Student: The target is the beta-lactamase hydrolase-like protein phosphatase-like domain-containing protein from a Gammaproteobacteria bacterium.

Target sequence: MASEDIFNFIRIDENSLTAGQPSEDQLADLAKEGCDLILNLATIDPQYSLDDEEESCRSLGMTYLHIPVEWTAPKMEDYQAFKAAMEQAAGQKILVHCAANYRATAFYAVYAEQSLGWSNERADALIARIWESNPDWLMDDVWKEYIGVIRRKG

Starting minibinder: MKFSEEFVEEVIKAYPPAMERFKETLEKFPNHPPEIAFAAYIAKKNLEDLGLSDSELNELVSAIIEELRK

Co-folded model of the target and the binder:
């Protein structure tokens, strides 16, 4: 599928995709493939963001939701908004993305553990596919604590 | 490192808009692995016309990061 060329793309199942930042052409591919919702977890910056991703998604007939997660200060409210959006979109084909799939895999894995019956081992395996892909950029203490708190409260 | 410093410098000079954008990202997001990873991916795409293998491009991009951070 052409959407599988998106940076750091992971197909979790037929309806659940995670990735880094898609291009405009890749958003068009997602629309052709029946994607319903684009859920962006990145903050916006011209170095990696599209000019107007919301308008791009709207013009292609996809819903766009933006939950900006600050890399250095992720908040519990960010995850809670993500979880609520995923619950409302149950049954739809969804891409969860950020810049490089770090935030997306972490959020999806914890959500799947809390709501979709995933084991701890399966959730950890998804996180590891991205978060252990470069040994220079292993998960830091901020993200370990953040994810740990979310997992304890669920 | 498989690429000489001289070759890396020549590549940087040969791709001015792409390498300036890459340098700006490294300066703006020094402690943000995802933003750096995306920028490295874009830099790698801009270098595809060099005819290098995927693993050689990864090594070249790593060497470029070291050079741009000097």
């Amino acid at each position: 599928m052409a959407s599988e060329d998106i940076f750091n793309f992971i197909r979790i199942d037929e309806n659940s995709l995670t990735a880094g930042q898609p291009s405009e052409d890749q958003l068009a591919d997602l629309a052709k493939e029946g994607c319903d919702l684009i859920l962006n977890l990145a903050t916006i910056d011209p170095q990696y963001s599209l000019d107007d991703e919301e308008e791009s998604c709207r013009s292609l007939g996809m819903t766009y939701l933006h939950i900006p997660v600050e890399w250095t200060a992720p908040k519990m409210e960010d995850y809670q908004a993500f979880k609520a959006a995923m619950e409302q979109a149950a049954g739809q084909k969804i891409l969860v993305h950020c810049a490089a799939n770090y935030r997306a895999t972490a959020f999806y894995a914890v959500y799947a553990e809390q709501s979709l019956g995933w084991s701890n081992e399966r959730a950890d395996a998804l996180i590891a596919r991205i978060w252990e892909s470069n040994p220079d950029w292993l998960m830091d203490d901020v993200w370990k604590e953040y994810i740990g708190v979310i997992r304890r409260k669920g | 490192m498989k690429f000489s410093e001289e070759f890396v410098e020549e590549v940087i000079k040969a791709y001015p808009p792409a390498m300036e954008r890459f340098k700006e990202t490294l300066e703006k997001f020094p402690n943000h692995p995802p933003e750096i990873a995306f920028a490295a991916y874009i830099a790698k795409k801009n270098l595809e016309d060099l005819g290098l293998s995927d693993s050689e491009l990864n090594e070249l991009v790593s060497a470029i990061i070291e050079e741009l951070r000097k």

Tutor: All structures and binding effects here are computed rather than measured, so read each as a prediction.

Student: The first mutant has H32Y, P34W, F38L and Y41N. On the target, the binder's His32 touches Trp71, its Pro34 touches Trp71 and Tyr102, its Phe38 meets Phe7, Gln21 and Tyr48, and its Tyr41 meets Phe7. What happens?

Tutor: The set is predicted to destabilize the complex severely. No reliable binding arrangement emerges, so the contacts cannot identify a culprit.

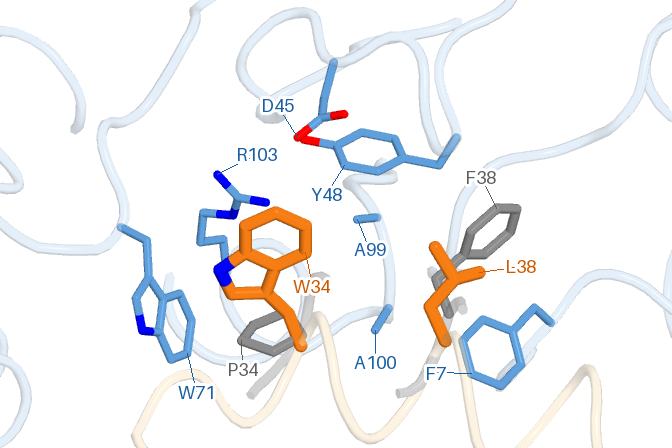
P34W and F38L, with old side chains in gray, new ones in orange, and target residues including Phe7, Tyr48 and Trp71 in blue. The close-ups each come from a single predicted structure, whose polar contacts are dashed; the description keeps to bonds found in a majority of the models.

Student: What about R21F with F38W? Binder Arg21 hydrogen-bonds to the backbone of target Pro46 and Gln47, while Phe38 lies against target Phe7, Gln21 and Tyr48.

Tutor: This mutant is inferior by the score. Phe21 only rests against target Gln47. Trp38 keeps its neighbors and bonds to that glutamine's backbone, but binder Lys28 and Phe29 lose packing. The losses may outweigh the new bond.

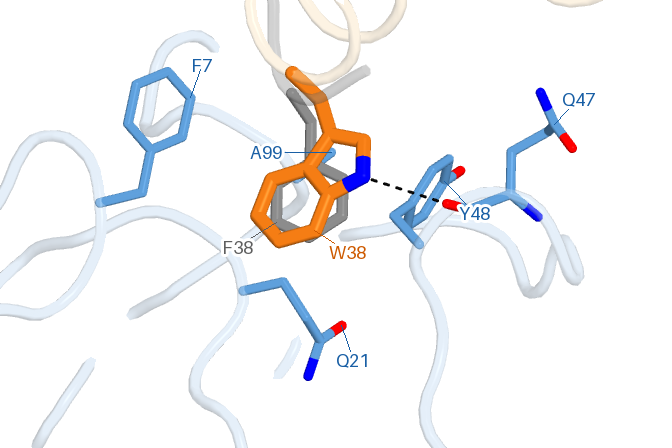
F38W beside target Phe7, Gln21, Gln47 and Tyr48.

Student: And F29Y, E35A and A37V? Loop residue Phe29 contacts target Asp45, Gln47 and Tyr48. In helix 3, Glu35 touches target Tyr48 and salt-bridges to Arg103, and Ala37 meets target Phe7 and Trp137.

Tutor: They are predicted to be tolerated, with no clear gain, so the starting design remains the current lead. Tyr29 hydrogen-bonds to target Asp45, Ala35 loses the salt bridge, and Val37 touches target Phe7 and Ala100. The bridge may be dispensable, or the other changes may compensate.

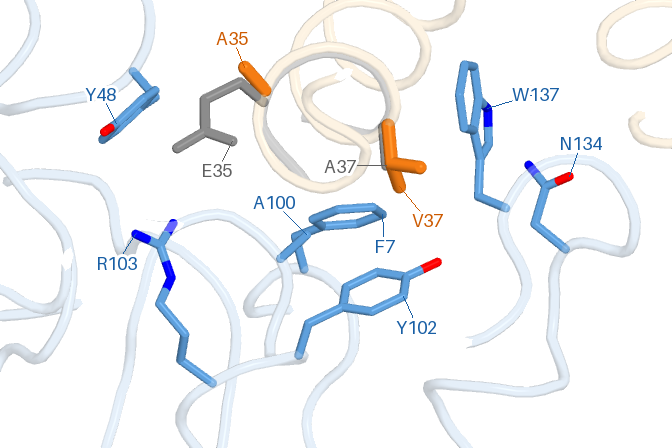
A37V and E35A near target Phe7, Tyr48, Ala100 and Arg103.

Student: Next come R21Y, N31M and Y41L. Arg21 bonds to the target backbone, loop residue Asn31 grazes target Trp71, and Tyr41 leans on target Phe7.

Tutor: That combination is predicted to be very damaging, and its placement on the target is uncertain. Losing both arginine's hydrogen bonds and an aromatic contact could contribute.

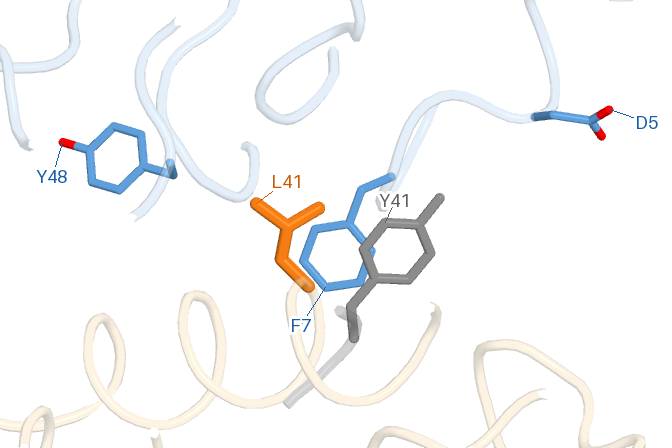
Y41L with target Asp5, Phe7 and Tyr48.

Student: How do R21K, K28Y, E35Q and Y41W fare? Lys28 and Glu35 form salt bridges with target Asp45 and Arg103, respectively, while Arg21 and Tyr41 have the contacts just described.

Tutor: By the score, they are far inferior, with no dependable structure to inspect. Removing the binder's charge from both bridges is one plausible cost.

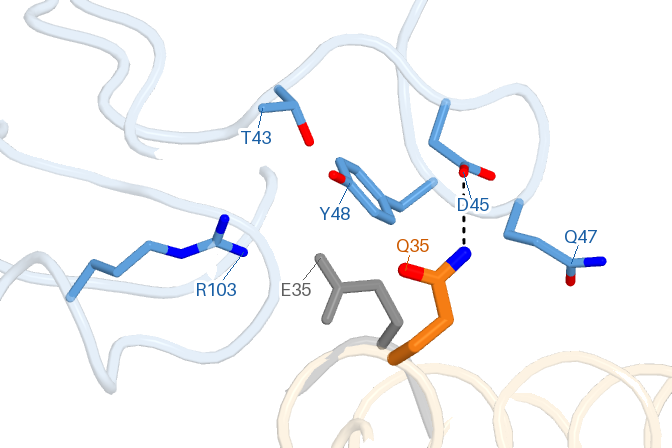
E35Q near target Asp45, Tyr48 and Arg103.

Student: Consider E35W and F38Q. Both original residues touch target Tyr48, with Glu35 also reaching target Arg103 and Phe38 reaching target Phe7 and Gln21.

Tutor: The pair is predicted to destabilize the complex greatly, leaving no clear docking position. Tryptophan may be too bulky here, or glutamine may poorly replace a ring among aromatic neighbors.

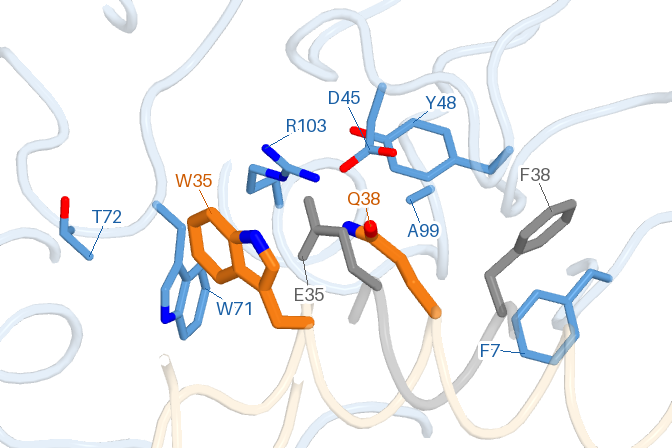
F38Q and E35W with target Phe7, Tyr48, Trp71 and Arg103.

Student: What of K28N, H32Y and F38M? They alter the salt bridge to target Asp45, a loop contact with target Trp71, and the ring beside target Phe7 and Tyr48.

Tutor: These are predicted to be highly damaging. The new contacts are unresolved, though asparagine has no charge for the bridge and methionine has no flat face for packing, and either might matter.

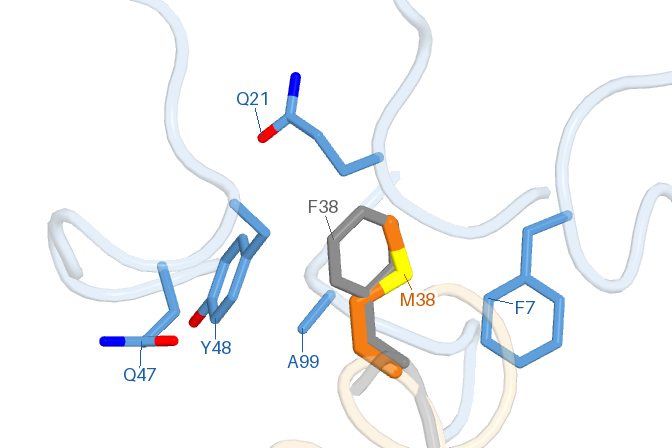
F38M among target Phe7, Gln21 and Tyr48.

Student: Now take R21S, P34D, E35N and I36Q. Arg21 bonds to the target backbone, Pro34 touches target Trp71 and Tyr102, Glu35 pairs with target Arg103, and Ile36 rests on target Trp137.

Tutor: Together they are predicted to stabilize the complex, and all four enter the current lead. Asp34 hydrogen-bonds to the backbone of target Ala99, Ala100, Tyr102 and Arg103, and forms a salt bridge with that arginine. Ser21, Asn35 and Gln36 hydrogen-bond to target Gln47, Arg103 and Trp137, respectively, although binder Lys28 and Phe29 lose some packing.

Backbone NH groups beside a positive charge make a natural site for a carboxylate. Asp34 is therefore a likely contributor, but its effect is not isolated.

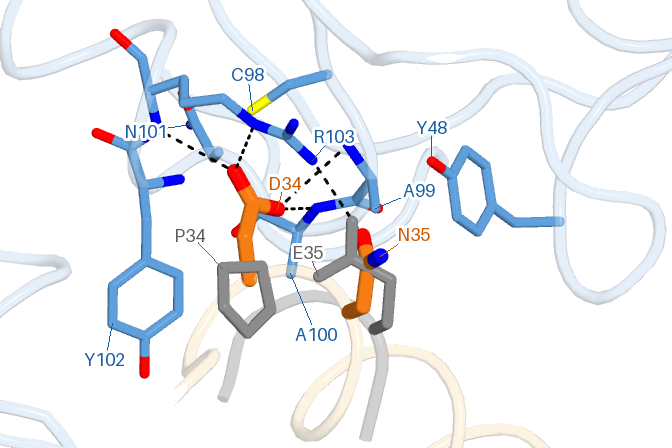
P34D and E35N beside target Tyr48 and the stretch from Cys98 to Arg103.

Student: On that lead, what do F29Y and F38R do? Phe29 now touches target Asp45, and Phe38 contacts target Phe7, Gln21, Tyr48 and Ala99.

Tutor: The mutant is far inferior by the score and cannot be placed reliably. Since F29Y appears in an earlier tolerated set, suspicion falls on putting arginine's charge among largely nonpolar neighbors.

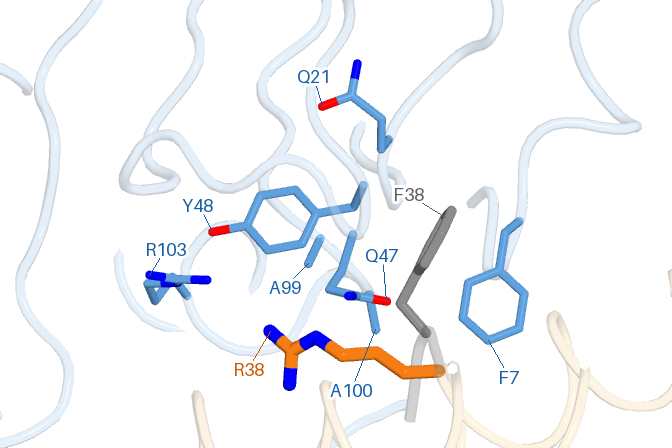
F38R overlaid on the earlier design's pose, near target Phe7, Gln21, Tyr48 and Ala99.

Student: Suppose the changes are S21V, E24L, T25P and A37P. In helix 2, Ser21 and Thr25 hydrogen-bond to target Gln47, which Glu24 just brushes. Ala37 sits against target Tyr102 and Trp137.

Tutor: They are predicted to be severely damaging, and no convincing complex forms in the model. Proline lacks the backbone NH that a helix uses, so placing one within each of two helices may distort the binder.

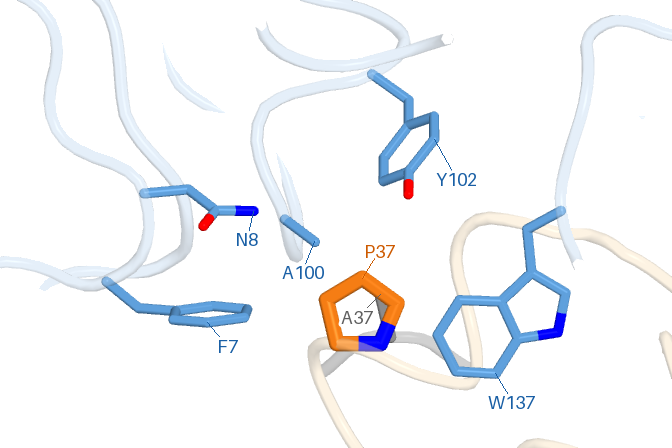
A37P superimposed on the earlier design's pose, with target Phe7, Tyr102 and Trp137.

Student: How about T25V and I65Y? Thr25 hydrogen-bonds to target Gln47, and Ile65, in helix 4, touches target Trp137.

Tutor: This pair is predicted to be advantageous, and both join the current lead. Val25 packs against target Gln47, which loses its bonds from binder positions 21 and 25. Tyr65 contacts target Asp136 and Trp137, hydrogen-bonding to the latter, and binder Phe29 regains target Tyr48. Broader packing may outweigh the lost bonds and a new approach of binder Glu66 to the similarly charged target Asp136.

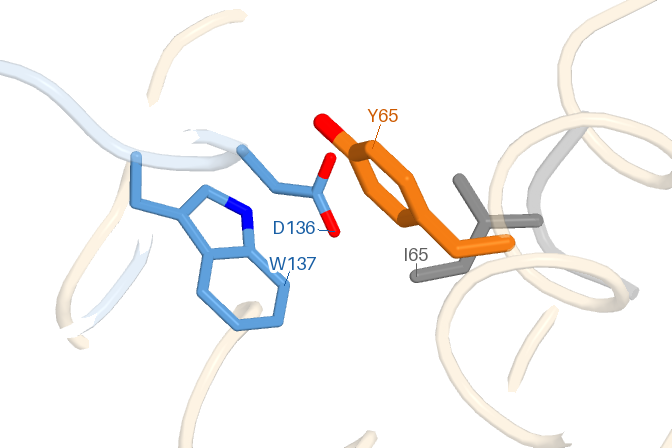
I65Y beside target Asp136 and Trp137.

Student: What follows from F29L, P33W and D34N? Phe29 meets target Asp45 and Tyr48, Pro33 meets target Trp71, Tyr102 and Trp137, and Asp34 engages the target backbone from Ala99 to Arg103.

Tutor: They are predicted to destabilize the complex sharply, and the geometry becomes uncertain. Asparagine cannot keep the salt bridge to target Arg103, while tryptophan may crowd the aromatic cluster.

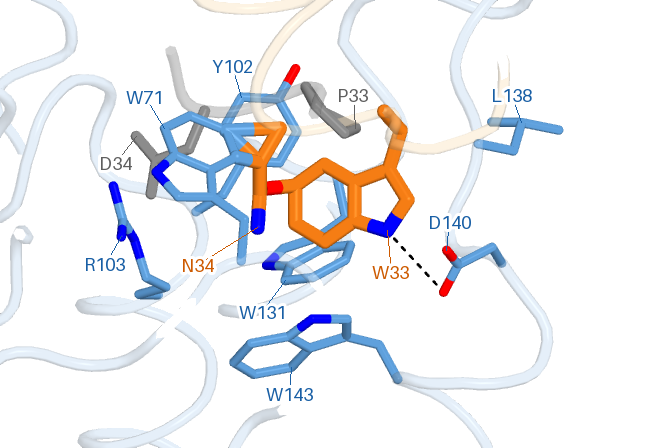
D34N and P33W near target Trp71, Tyr102 and Arg103.

Student: And H32Q, Q36A, F38M and Y41S? His32 touches target Trp71, Gln36 bonds to target Trp137, and both Phe38 and Tyr41 lie against target Phe7.

Tutor: The score puts this mutant far below the current lead. There is no trustworthy interface to read, but stripping several rings and a hydrogen-bonding group may leave too little contact.

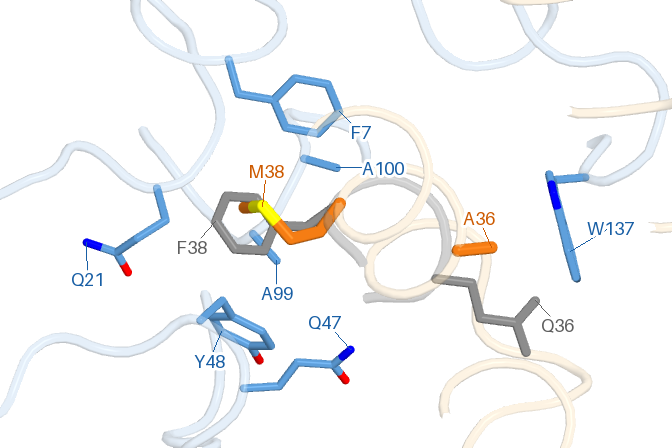
F38M and Q36A with target Phe7, Tyr48 and Trp137.

Student: Another mutant combines N31V, P33M, Q36F and Y65H. Asn31 has a backbone hydrogen bond with target Trp71, Pro33 sits in the aromatic cluster, and Gln36 and Tyr65 both bond to target Trp137.

Tutor: It is predicted to be strongly damaging, with no settled binding mode. Three changes surround target Trp137, so a disturbed fit there is a reasonable guess.

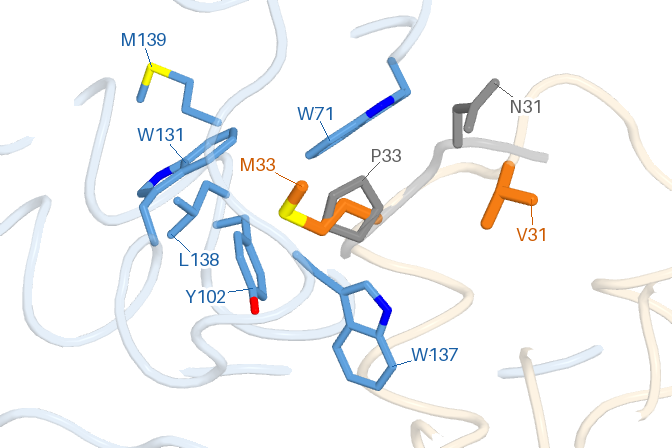
P33M and N31V near target Trp71, Tyr102 and Trp137.

Student: What happens with E24R, D34F and Y41F? Glu24 now hydrogen-bonds to target Gln47, Asp34 fills the backbone site beside target Arg103, and Tyr41 touches target Phe7.

Tutor: The result is greatly inferior by the score, and its contacts cannot be assigned. Phenylalanine can reproduce neither aspartate's hydrogen bonds nor its salt bridge, making D34F the main suspect.

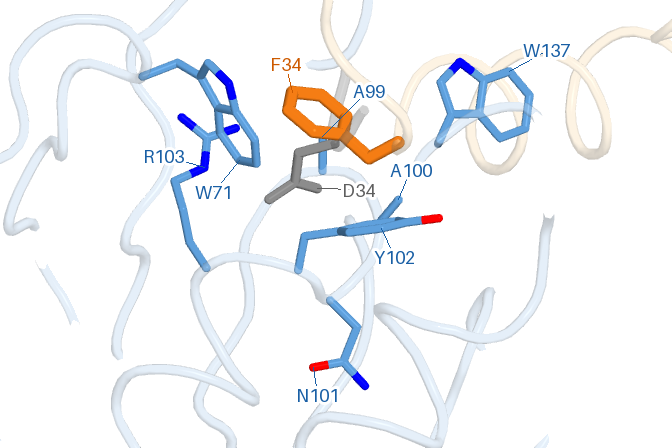
D34F laid over the earlier design's pose, with target Trp71 and Ala99 through Arg103.

Student: How does H32N with P33A and F38Y compare? His32 touches target Trp71, Pro33 meets target Trp71, Tyr102 and Trp137, and Phe38 meets target Phe7, Gln21, Tyr48 and Ala99.

Tutor: It is superior by the score and becomes the current lead. Each new residue keeps the same partners, while binder Phe29 loses target Tyr48, so the contacts do not explain the gain.

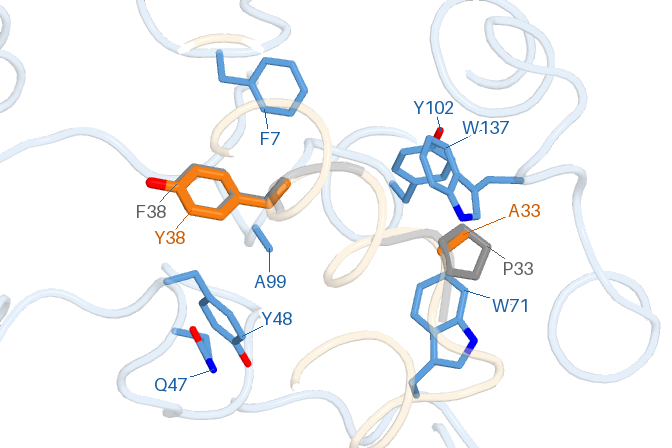
F38Y and P33A among target Phe7, Tyr48, Trp71, Tyr102 and Trp137.

Student: What about F29Y, A37E, Y38D and S62G? Phe29 touches target Asp45, Ala37 meets target Tyr102 and Trp137, Tyr38 lies by target Phe7 and Tyr48, and Ser62 hydrogen-bonds to target Asp136.

Tutor: These are predicted to destabilize the complex heavily, with no credible arrangement remaining. Burying two carboxylates against aromatic surfaces is probably costly, and glycine may also weaken helix 4.

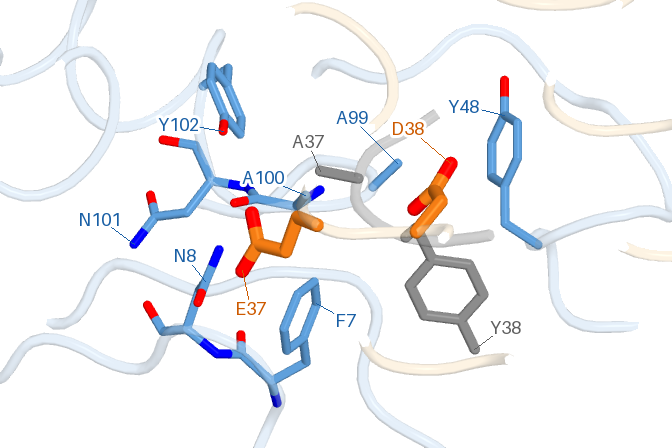
A37E and Y38D mapped onto the earlier design's pose, near target Phe7, Tyr48 and Tyr102.

Student: Which design is best overall?

Tutor: The one carrying R21S, T25V, H32N, P33A, P34D, E35N, I36Q, F38Y and I65Y. It is far superior to the start by the score, and its interface is predicted with confidence.

Final sequence: MKFSEEFVEEVIKAYPPAMESFKEVLEKFPNNADNQAYAAYIAKKNLEDLGLSDSELNELVSAIYEELRK

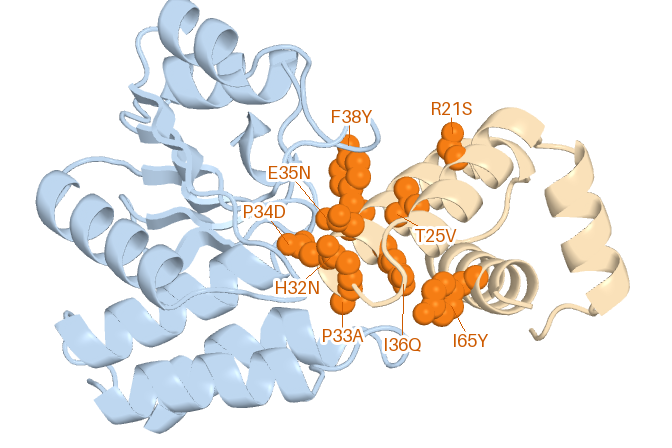
The whole final complex, with the target in pale blue, the binder in pale orange, and side chains that differ from the start as orange spheres.

Student: So what does this target want from a binder?

Tutor: Every mutant combines changes, so single-position preferences are inferences. The predictions favor an interface centered on helix 3, with aspartate at 34 meeting the target's backbone and Arg103. They favor small residues at 33 and 37 against target Tyr102 and Trp137, and rings like Tyr38 and Tyr41 beside target Phe7.

Around that core, the amides of binder Asn35 and Gln36 suit target Arg103 and Trp137, and binder Tyr65 extends the packing to target Asp136. The binder's loop at 31 and 32 holds target Trp71, while its Glu24 and Val25 meet target Gln47 and its Lys28 pairs with target Asp45.

The predictions disfavor combinations that remove the ring at 38, replace Asp34 or Tyr41, put bulk at 33, or introduce proline within the contacting helices.